# A two-helix minibinder against a Cellvibrionales PBP domain protein

The starting design is an 81-residue minibinder that presents two helices to a PBP domain-containing protein from Cellvibrionales. All structures and binding outcomes here are computational predictions, not measurements.

Target sequence: MRALPFLAWLAIVALSANASAEPILIHNPDLQGEDFSTRSLVKVYAMQKRVWSDGTAVRVFVMPDDSETHRQFVADYLRMQPYQLNRLWHRLVFSGTGTRPREVNSVKEMIEQVRNTPGAIGYIDSADAGAVDAAMKTGSDHE

Starting design: SELTLREVRAMIEDFIRDLREDIEEERRAGRTSPAAKRRFRRYLQPAINDLIKHVLKRTRGNPELQREFRRELREALRRLA

The predicted pose of the binder on its target:
Amino acid sequence: MRALPFLAWLAIVALSANASAEPILIHNPDLQGEDFSTRSLVKVYAMQKRVWSDGTAVRVFVMPDDSETHRQFVADYLRMQPYQLNRLWHRLVFSGTGTRPREVNSVKEMIEQVRNTPGAIGYIDSADAGAVDAAMKTGSDHE
Amino acid sequence: SELTLREVRAMIEDFIRDLREDIEEERRAGRTSPAAKRRFRRYLQPAINDLIKHVLKRTRGNPELQREFRRELREALRRLA
Repeated sequence: MRALPFLAWLAIVALSANASAEPILIHNPDLQGEDFSTRSLVKVYAMQKRVWSDGTAVRVFVMPDDSETHRQFVADYLRMQPYQLNRLWHRLVFSGTGTRPREVNSVKEMIEQVRNTPGAIGYIDSADAGAVDAAMKTGSDHE
Repeated sequence: SELTLREVRAMIEDFIRDLREDIEEERRAGRTSPAAKRRFRRYLQPAINDLIKHVLKRTRGNPELQREFRRELREALRRLA
């Protein structure tokens, strides 16, 4: 009995641990079973992969490059810094071979665009994960 | 979090390596005329500005490191040309 109150307190503290403020990938609900590995995502965000395996056009949404969520996403999922990704986009635009991803300016806009745009991919902070449907989230962590 | 001097130097190194790869791609594609080189330099300016913005933001409490960064970046870019 004396050990149960202490163990219960430890379990409550562990269960009450704050959600990690980390980026999570979100995608249109209809994109199921796609490859979201770092290698594939680098091609997606570099605007090199333009069609999903199901034939849907890739639609990339990004936050402003000075946002912390953007920096964390690019670091964790692409293993890059924002300025490296911006360099790739600058070459696309100047060469005429592509365009920059569409920029959104709020978490609400990111979720709305990704939910409603076929082929869409984006990201949010994990603190906002409750605002998206389960079908919009992948089960994989990028390690 | 704040960058250290070692991290700033690694960022310059990585950036210069990427630019060398871009320059080699231009050479392999035959885009070596003076006009092609001028066009390529116009690409580089936004990329350089983005690196500067990133490093200055993450060294905001360290003006001496910001000055060292600008000097070392300028020297590295000069040697690249």

On the binder's first helix, Asp18 and Asp22 form salt bridges with target Arg87, while Glu25 and Glu26 pair with Arg91. The second helix runs from the target's Phe94, past His90, to Tyr83 and Gln81. Each variant is built on the working design, the best so far, and all mutations are in the binder.

## 1. E26N+Y43I

In the model, E26N+Y43I sends predicted binding sharply downward. Originally, Glu26 pairs with target Arg91, and Tyr43 lies against Arg91 and Phe94. The variant cannot be placed reliably on the target. Losing a charge and an aromatic face together may undermine this end of the interface.

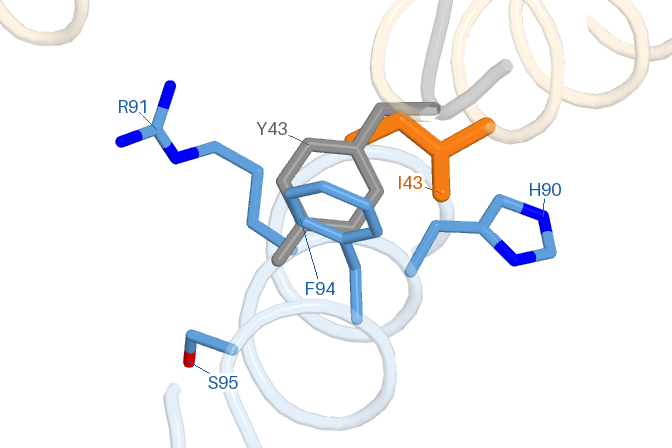
Y43I near target His90, Arg91 and Phe94, with the old side chain gray, the new one orange and target residues blue. Only one of the repeated predictions is pictured each time, with dashes for its possible hydrogen bonds; the discussion ignores those that don't recur across predictions.

## 2. D22Y+E25R

Introducing D22Y+E25R greatly decreases predicted affinity. The pair removes first-helix salt bridges to the target's Arg87 and Arg91, and adds a positive charge where Arg91 would probably repel it. No dependable binding geometry emerges, so the starting design stays.

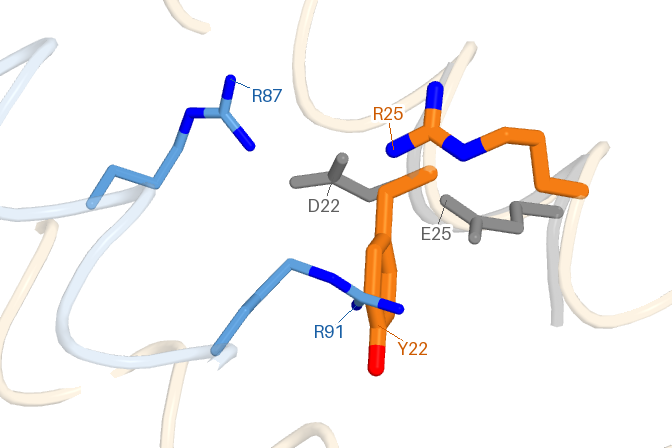
D22Y+E25R laid onto the earlier design's pose, beside target Arg87 and Arg91.

## 3. Y43F

With Y43F, the starting design is predicted to be outperformed. Phenylalanine keeps the tyrosine's contacts with target Arg91 and Phe94 and also reaches Arg87 and His90. Only a hydroxyl is removed, which suggests that a nonpolar ring settles more easily between the target's rings and arginine stems. This becomes the working design.

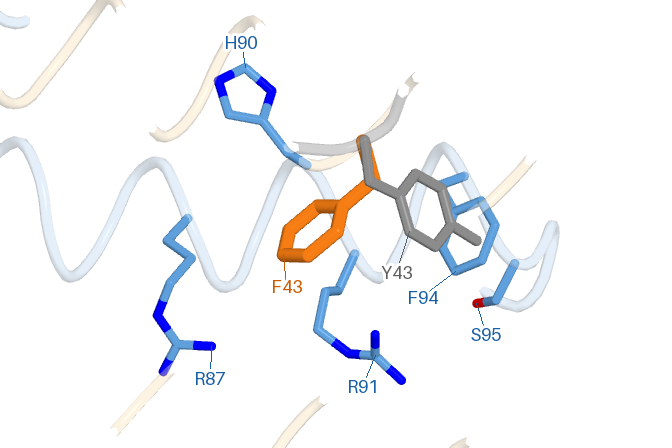
Y43F among target Arg87, His90, Arg91 and Phe94.

## 4. L19K+P46L

L19K+P46L is predicted to bind far less favorably than the working design. Beforehand, Leu19 only grazes target Arg87 and Pro46 rests against His90; afterward, the pose is uncertain. Lysine might disturb the binder's own packing or repel Arg87, but this pair cannot separate the two mutations' effects.

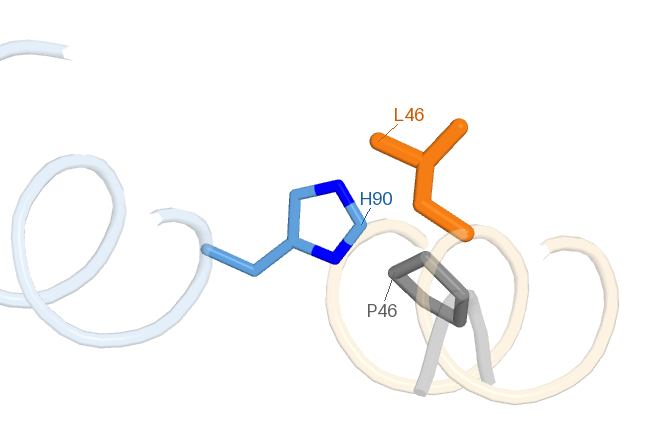
P46L beside target His90.

## 5. A47L

Put simply, A47L is expected to make the binder hold less tightly. Leucine adds target His90 to the alanine's contact with Arg87, and hydrogen bonds appear elsewhere. However, the binder's Phe43 loses Arg87, Pro46 loses His90, and Asp50 leaves Tyr83. In this setting, the extra bulk seems to displace its neighbors.

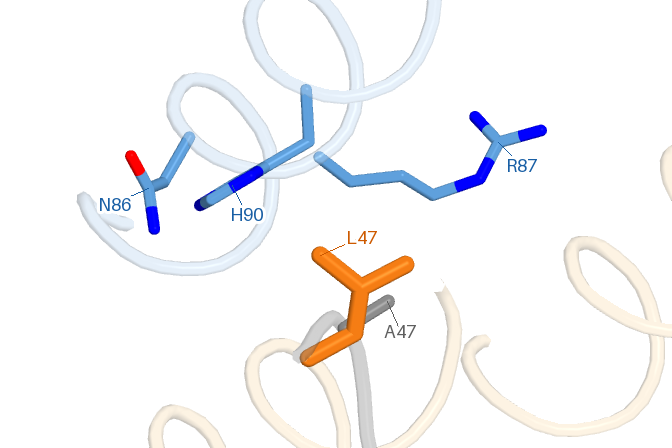
A47L near target Asn86, Arg87 and His90.

## 6. M11G+D50K

The computed verdict on M11G+D50K is much weaker binding. In the working design, Met11 brushes target Tyr83, while Asp50 touches that ring and hydrogen-bonds to His90. The variant finds no trustworthy pose. Glycine may loosen the first helix, and lysine cannot accept a hydrogen bond as aspartate does.

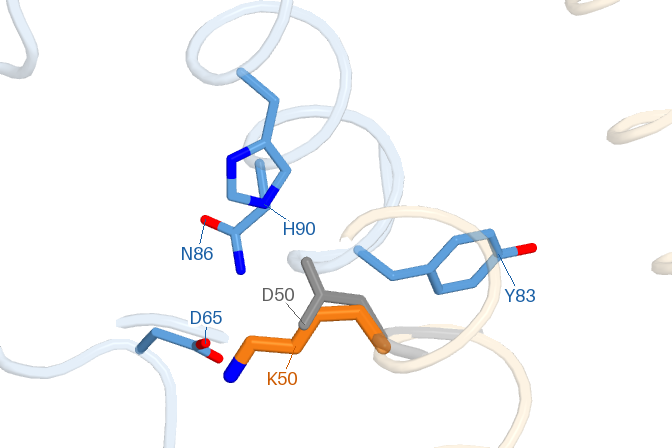
D50K laid onto the earlier design's pose, near target Asp65, Tyr83, Asn86 and His90.

## 7. R39K+P46L

R39K+P46L moves modelled binding sharply upward. On the second helix, Lys39 makes lighter contact with target Phe94 than arginine does, and Leu46 takes over the proline's contact with His90. Met11 also settles against Tyr83. Leucine may offer more nonpolar surface and a more regular helix, though its share is not isolated. The result does point to L19K as the likelier problem in variant 4. Both mutations are carried forward.

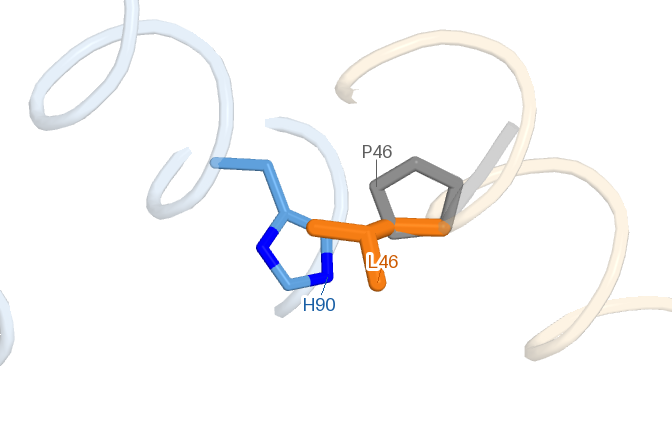
P46L against target His90.

## 8. L46P+H54E

Introducing L46P+H54E lowers predicted affinity. The restored proline still meets target His90. Farther along the helix, Glu54 keeps the histidine's contact with Tyr83 but loses Gln81, and binder Lys57 ends up near the like-charged Arg71. Either the proline or the lost ring could account for the decline.

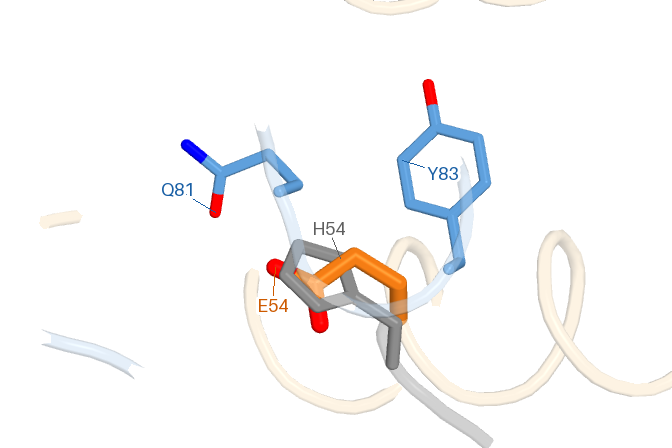
H54E beside target Gln81 and Tyr83.

## 9. M11L+D22E

Against M11L+D22E, the working design is predicted to be much the better binder. Leu11 touches target Tyr83 as methionine does. Asp22 bridges both Arg87 and Arg91, whereas the longer Glu22 pairs only with Arg91. The carboxylate's placement may therefore matter as well as its charge, although M11L could contribute.

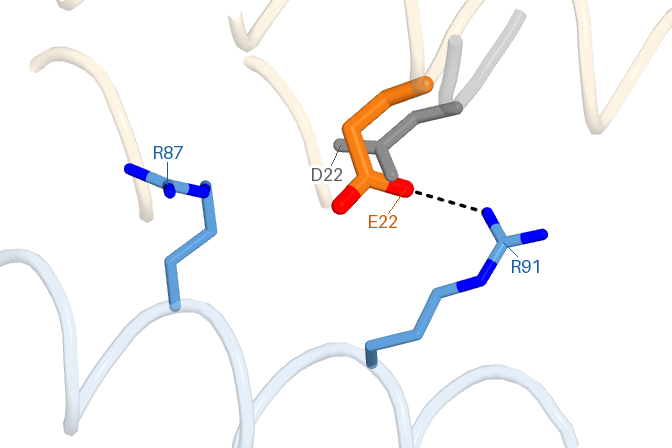
D22E with target Arg87 and Arg91.

## 10. M11K+F40E

In the modelled complex, M11K+F40E is expected to bind about as favorably as the working design, which is retained. Lys11 skims target Gln81 and Tyr83, replacing methionine's firmer contact with Tyr83. Glu40 gives up the phenylalanine's faint contact with Arg91. Both positions appear peripheral enough here to tolerate these charges.

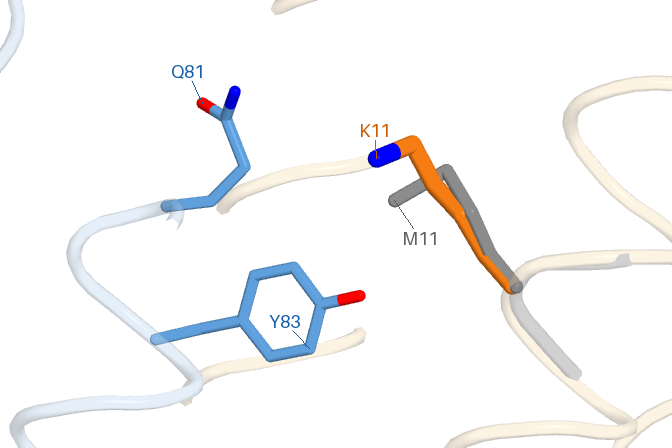
M11K near target Gln81 and Tyr83.

## 11. E25R+F40S

E25R+F40S is expected to loosen the binder's grip. Arg25 still lies against target Arg91, but like charges now replace a salt bridge, and binder Glu26 loses its own bridge to Arg91. Ser40 makes no lasting contact. Since variant 10 tolerates losing Phe40, the charge reversal is the more plausible cause.

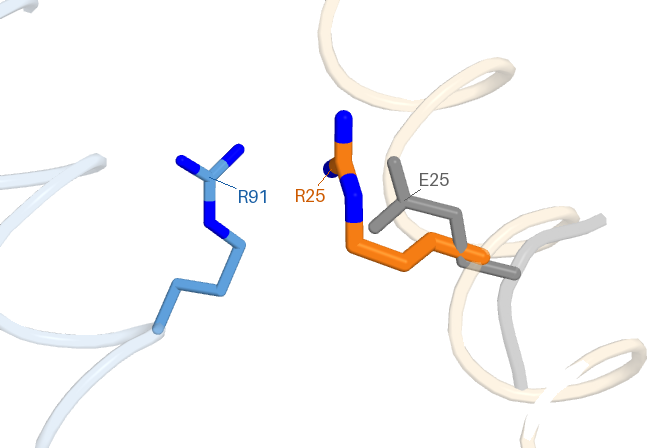
E25R beside target Arg91.

## 12. K53R+H54Y

For K53R+H54Y, the computed verdict is improved binding. Lys53 has no stable partner, whereas Arg53 forms a salt bridge with Asp65 in a target loop. Tyr54 keeps the histidine's contacts with Gln81 and Tyr83, adds Arg71 and Pro82, and hydrogen-bonds to Gln81. Charge pairing and broader coverage may both help, and both mutations join the working design.

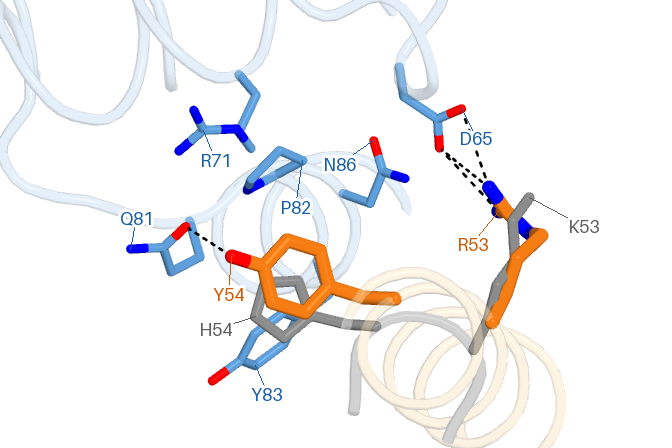
K53R+H54Y among target Asp65, Arg71, Gln81, Pro82 and Tyr83.

## 13. L46P+K57R

Modelled binding moves downward after L46P+K57R. Arg57 leans against target Asp66 but lacks the lysine's hydrogen bond to that residue's backbone. Pro46 again preserves the His90 contact. Both returns to proline fare worse in the predictions, which is consistent with a preference for leucine, although each carries a second mutation.

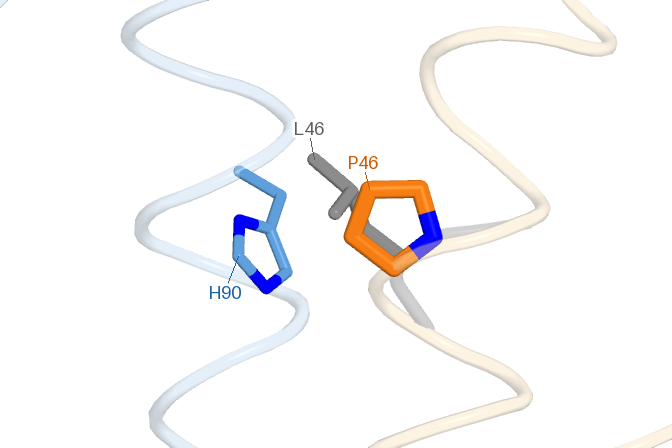
L46P next to target His90.

## 14. M11L+L51F

Introducing M11L+L51F reduces predicted affinity. Both positions contact target Tyr83 before and after the change, but binder Tyr54 loses Arg71. The larger Phe51 may shift this end of the second helix, though the contacts offer little firm explanation.

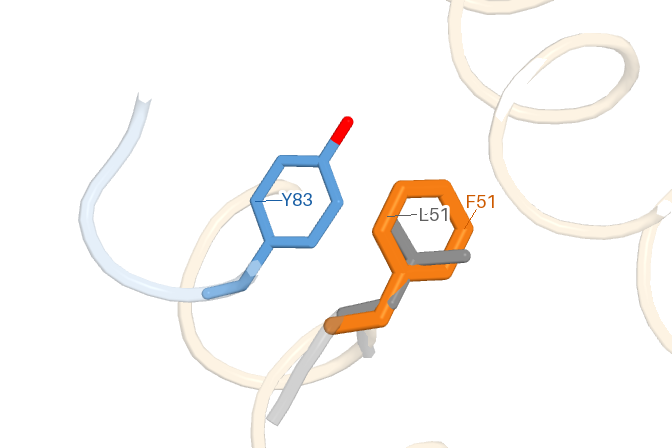
L51F against target Tyr83.

## 15. A47L+Y54L

A47L+Y54L is predicted to outperform the working design. Leu47 lies against target Arg87 and His90, which alanine now only skims. Leu54 gives up the tyrosine's contacts with Arg71 and Gln81, keeps Pro82 and Tyr83, and reaches Asp65 and Asp66. Elsewhere, binder Glu21 pairs with Arg87, and Lys39 hydrogen-bonds to the backbone of Phe94.

As in variant 5, Phe43 loses Arg87 and Asp50 leaves Tyr83. The opposite outcome suggests that Leu47's value depends on its surroundings, or that Y54L outweighs its cost. Both are carried forward.

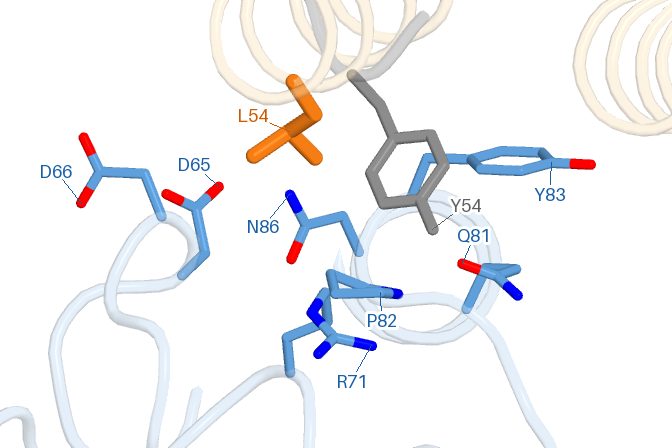
Y54L near target Asp65, Asp66, Arg71, Gln81, Pro82 and Tyr83.

## 16. D18Y+L47Y

The D18Y+L47Y variant is predicted to bind less favorably than the working design. Tyr18 still touches target Arg87 but loses the aspartate's salt bridge and the backbone hydrogen bond. Tyr47 keeps Arg87 while trading His90 for Tyr83. Binder Glu21 also loses Arg87, and new contacts with Arg91 apparently fail to compensate.

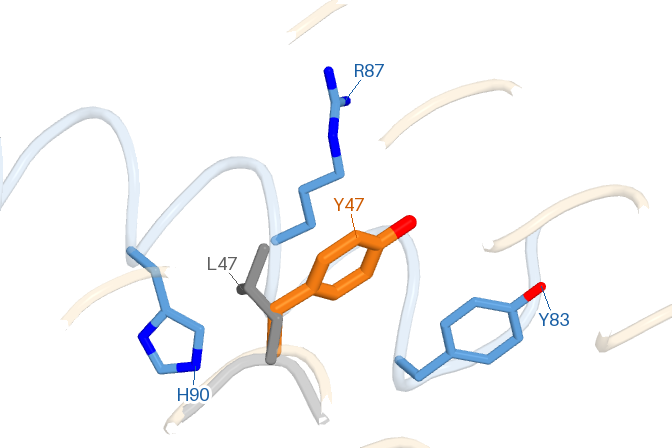
L47Y among target Tyr83, Arg87 and His90.

## 17. L51I+L54T

L51I+L54T is expected to make the binder hold far less tightly. Ile51 preserves the contact with target Tyr83. Thr54 also keeps Tyr83 but loses Asp65, Asp66 and Pro82, probably because it is too short. Both new residues branch at the beta carbon, which may also weaken the helix.

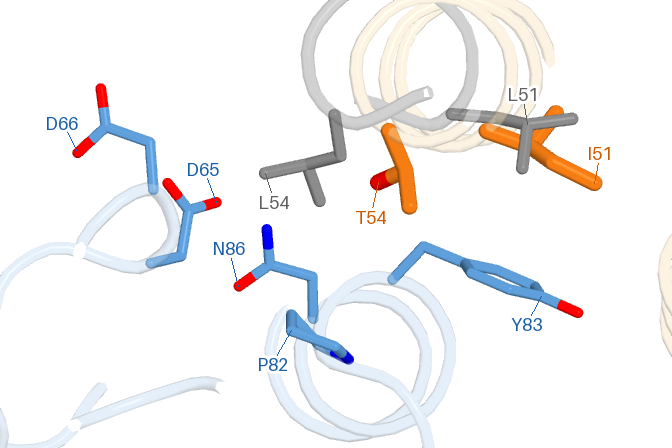
L51I+L54T near target Asp65, Asp66, Pro82 and Tyr83.

## 18. L51F+L54P

The computed verdict on L51F+L54P is much worse binding. Phe51 stays against target Tyr83, but Pro54 retains only Asp66 from the leucine's contacts. Around Tyr83, binder Met11 withdraws while Phe15 and Asp18 form hydrogen bonds. Proline may distort the helix as well as leave this patch uncovered.

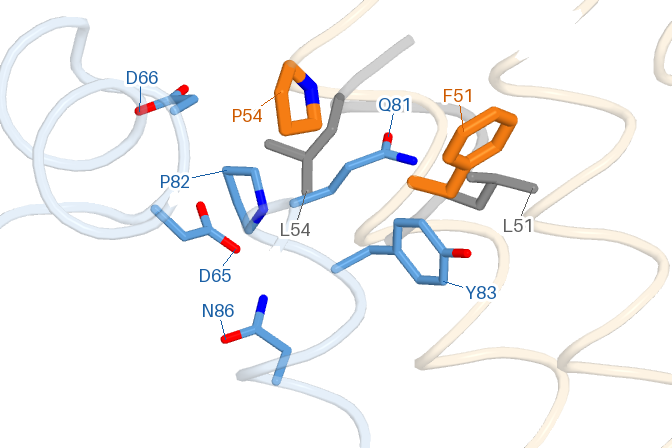
L51F+L54P near target Asp65, Asp66, Pro82 and Tyr83.

## 19. L47P+D50R

Modelled binding falls steeply after L47P+D50R, and no reliable pose remains. The pair removes Leu47, which covers target Arg87 and His90, and Asp50, which hydrogen-bonds to Asn86 and His90. Arginine might seem suited to nearby Asp65, but any benefit is plausibly overwhelmed by the lost bonds or a mid-helix proline.

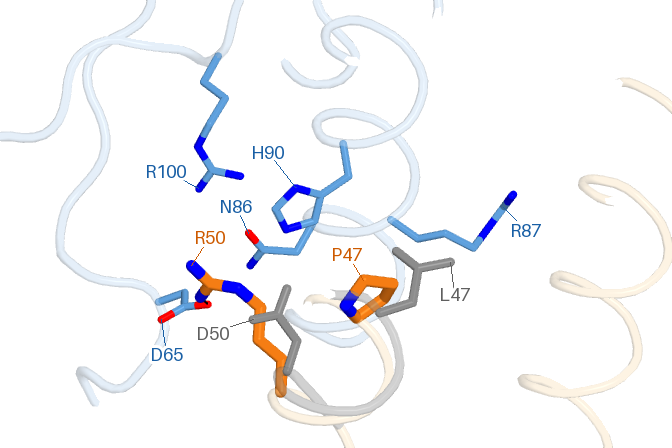
L47P+D50R near target Asp65, Asn86, Arg87 and His90.

## What the target asks of a binder

The best design is variant 15, which differs from the start by R39K+Y43F+P46L+A47L+K53R+H54L. It is predicted to bind far better, with a confidently modelled interface.

Final design: SELTLREVRAMIEDFIRDLREDIEEERRAGRTSPAAKRKFRRFLQLLINDLIRLVLKRTRGNPELQREFRRELREALRRLA

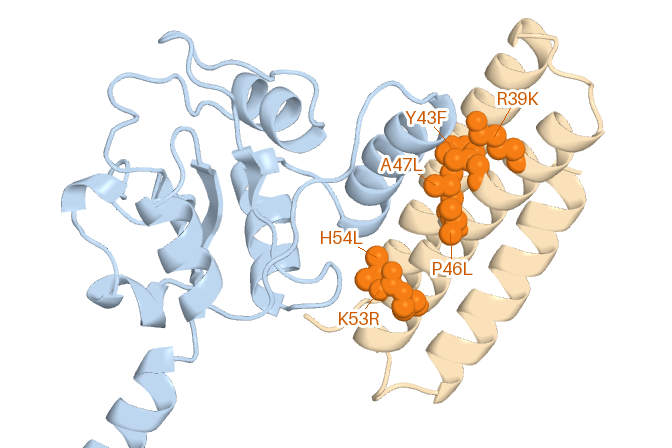
The final complex, with the target pale blue, the binder pale orange and side chains that differ from the start as orange spheres.

The predictions favor an acidic first helix, with binder Asp18, Glu21 and Asp22 facing the target's Arg87 and Arg91. On the second helix, they favor nonpolar side chains: Phe43 against His90, Arg91 and Phe94, Leu46 against His90, and Leu51 and Leu54 around Tyr83, with Leu54 extending to Pro82 and the Asp65–Asp66 loop. Phe43 is the only gain isolated by a single mutation, and Leu47 succeeds only in combination.

The favored design also keeps Asp50 for hydrogen bonds to target Asn86 and His90, despite the like charge of Asp65, and meets the acidic loop with Arg53 and Lys57.

Though mostly drawn from paired mutations, the predictions argue against removing or lengthening the binder's acids at 18 and 22, positive charges at 19, 25 or 50, prolines at 46, 47 or 54, replacing Leu51, and a short side chain at 54.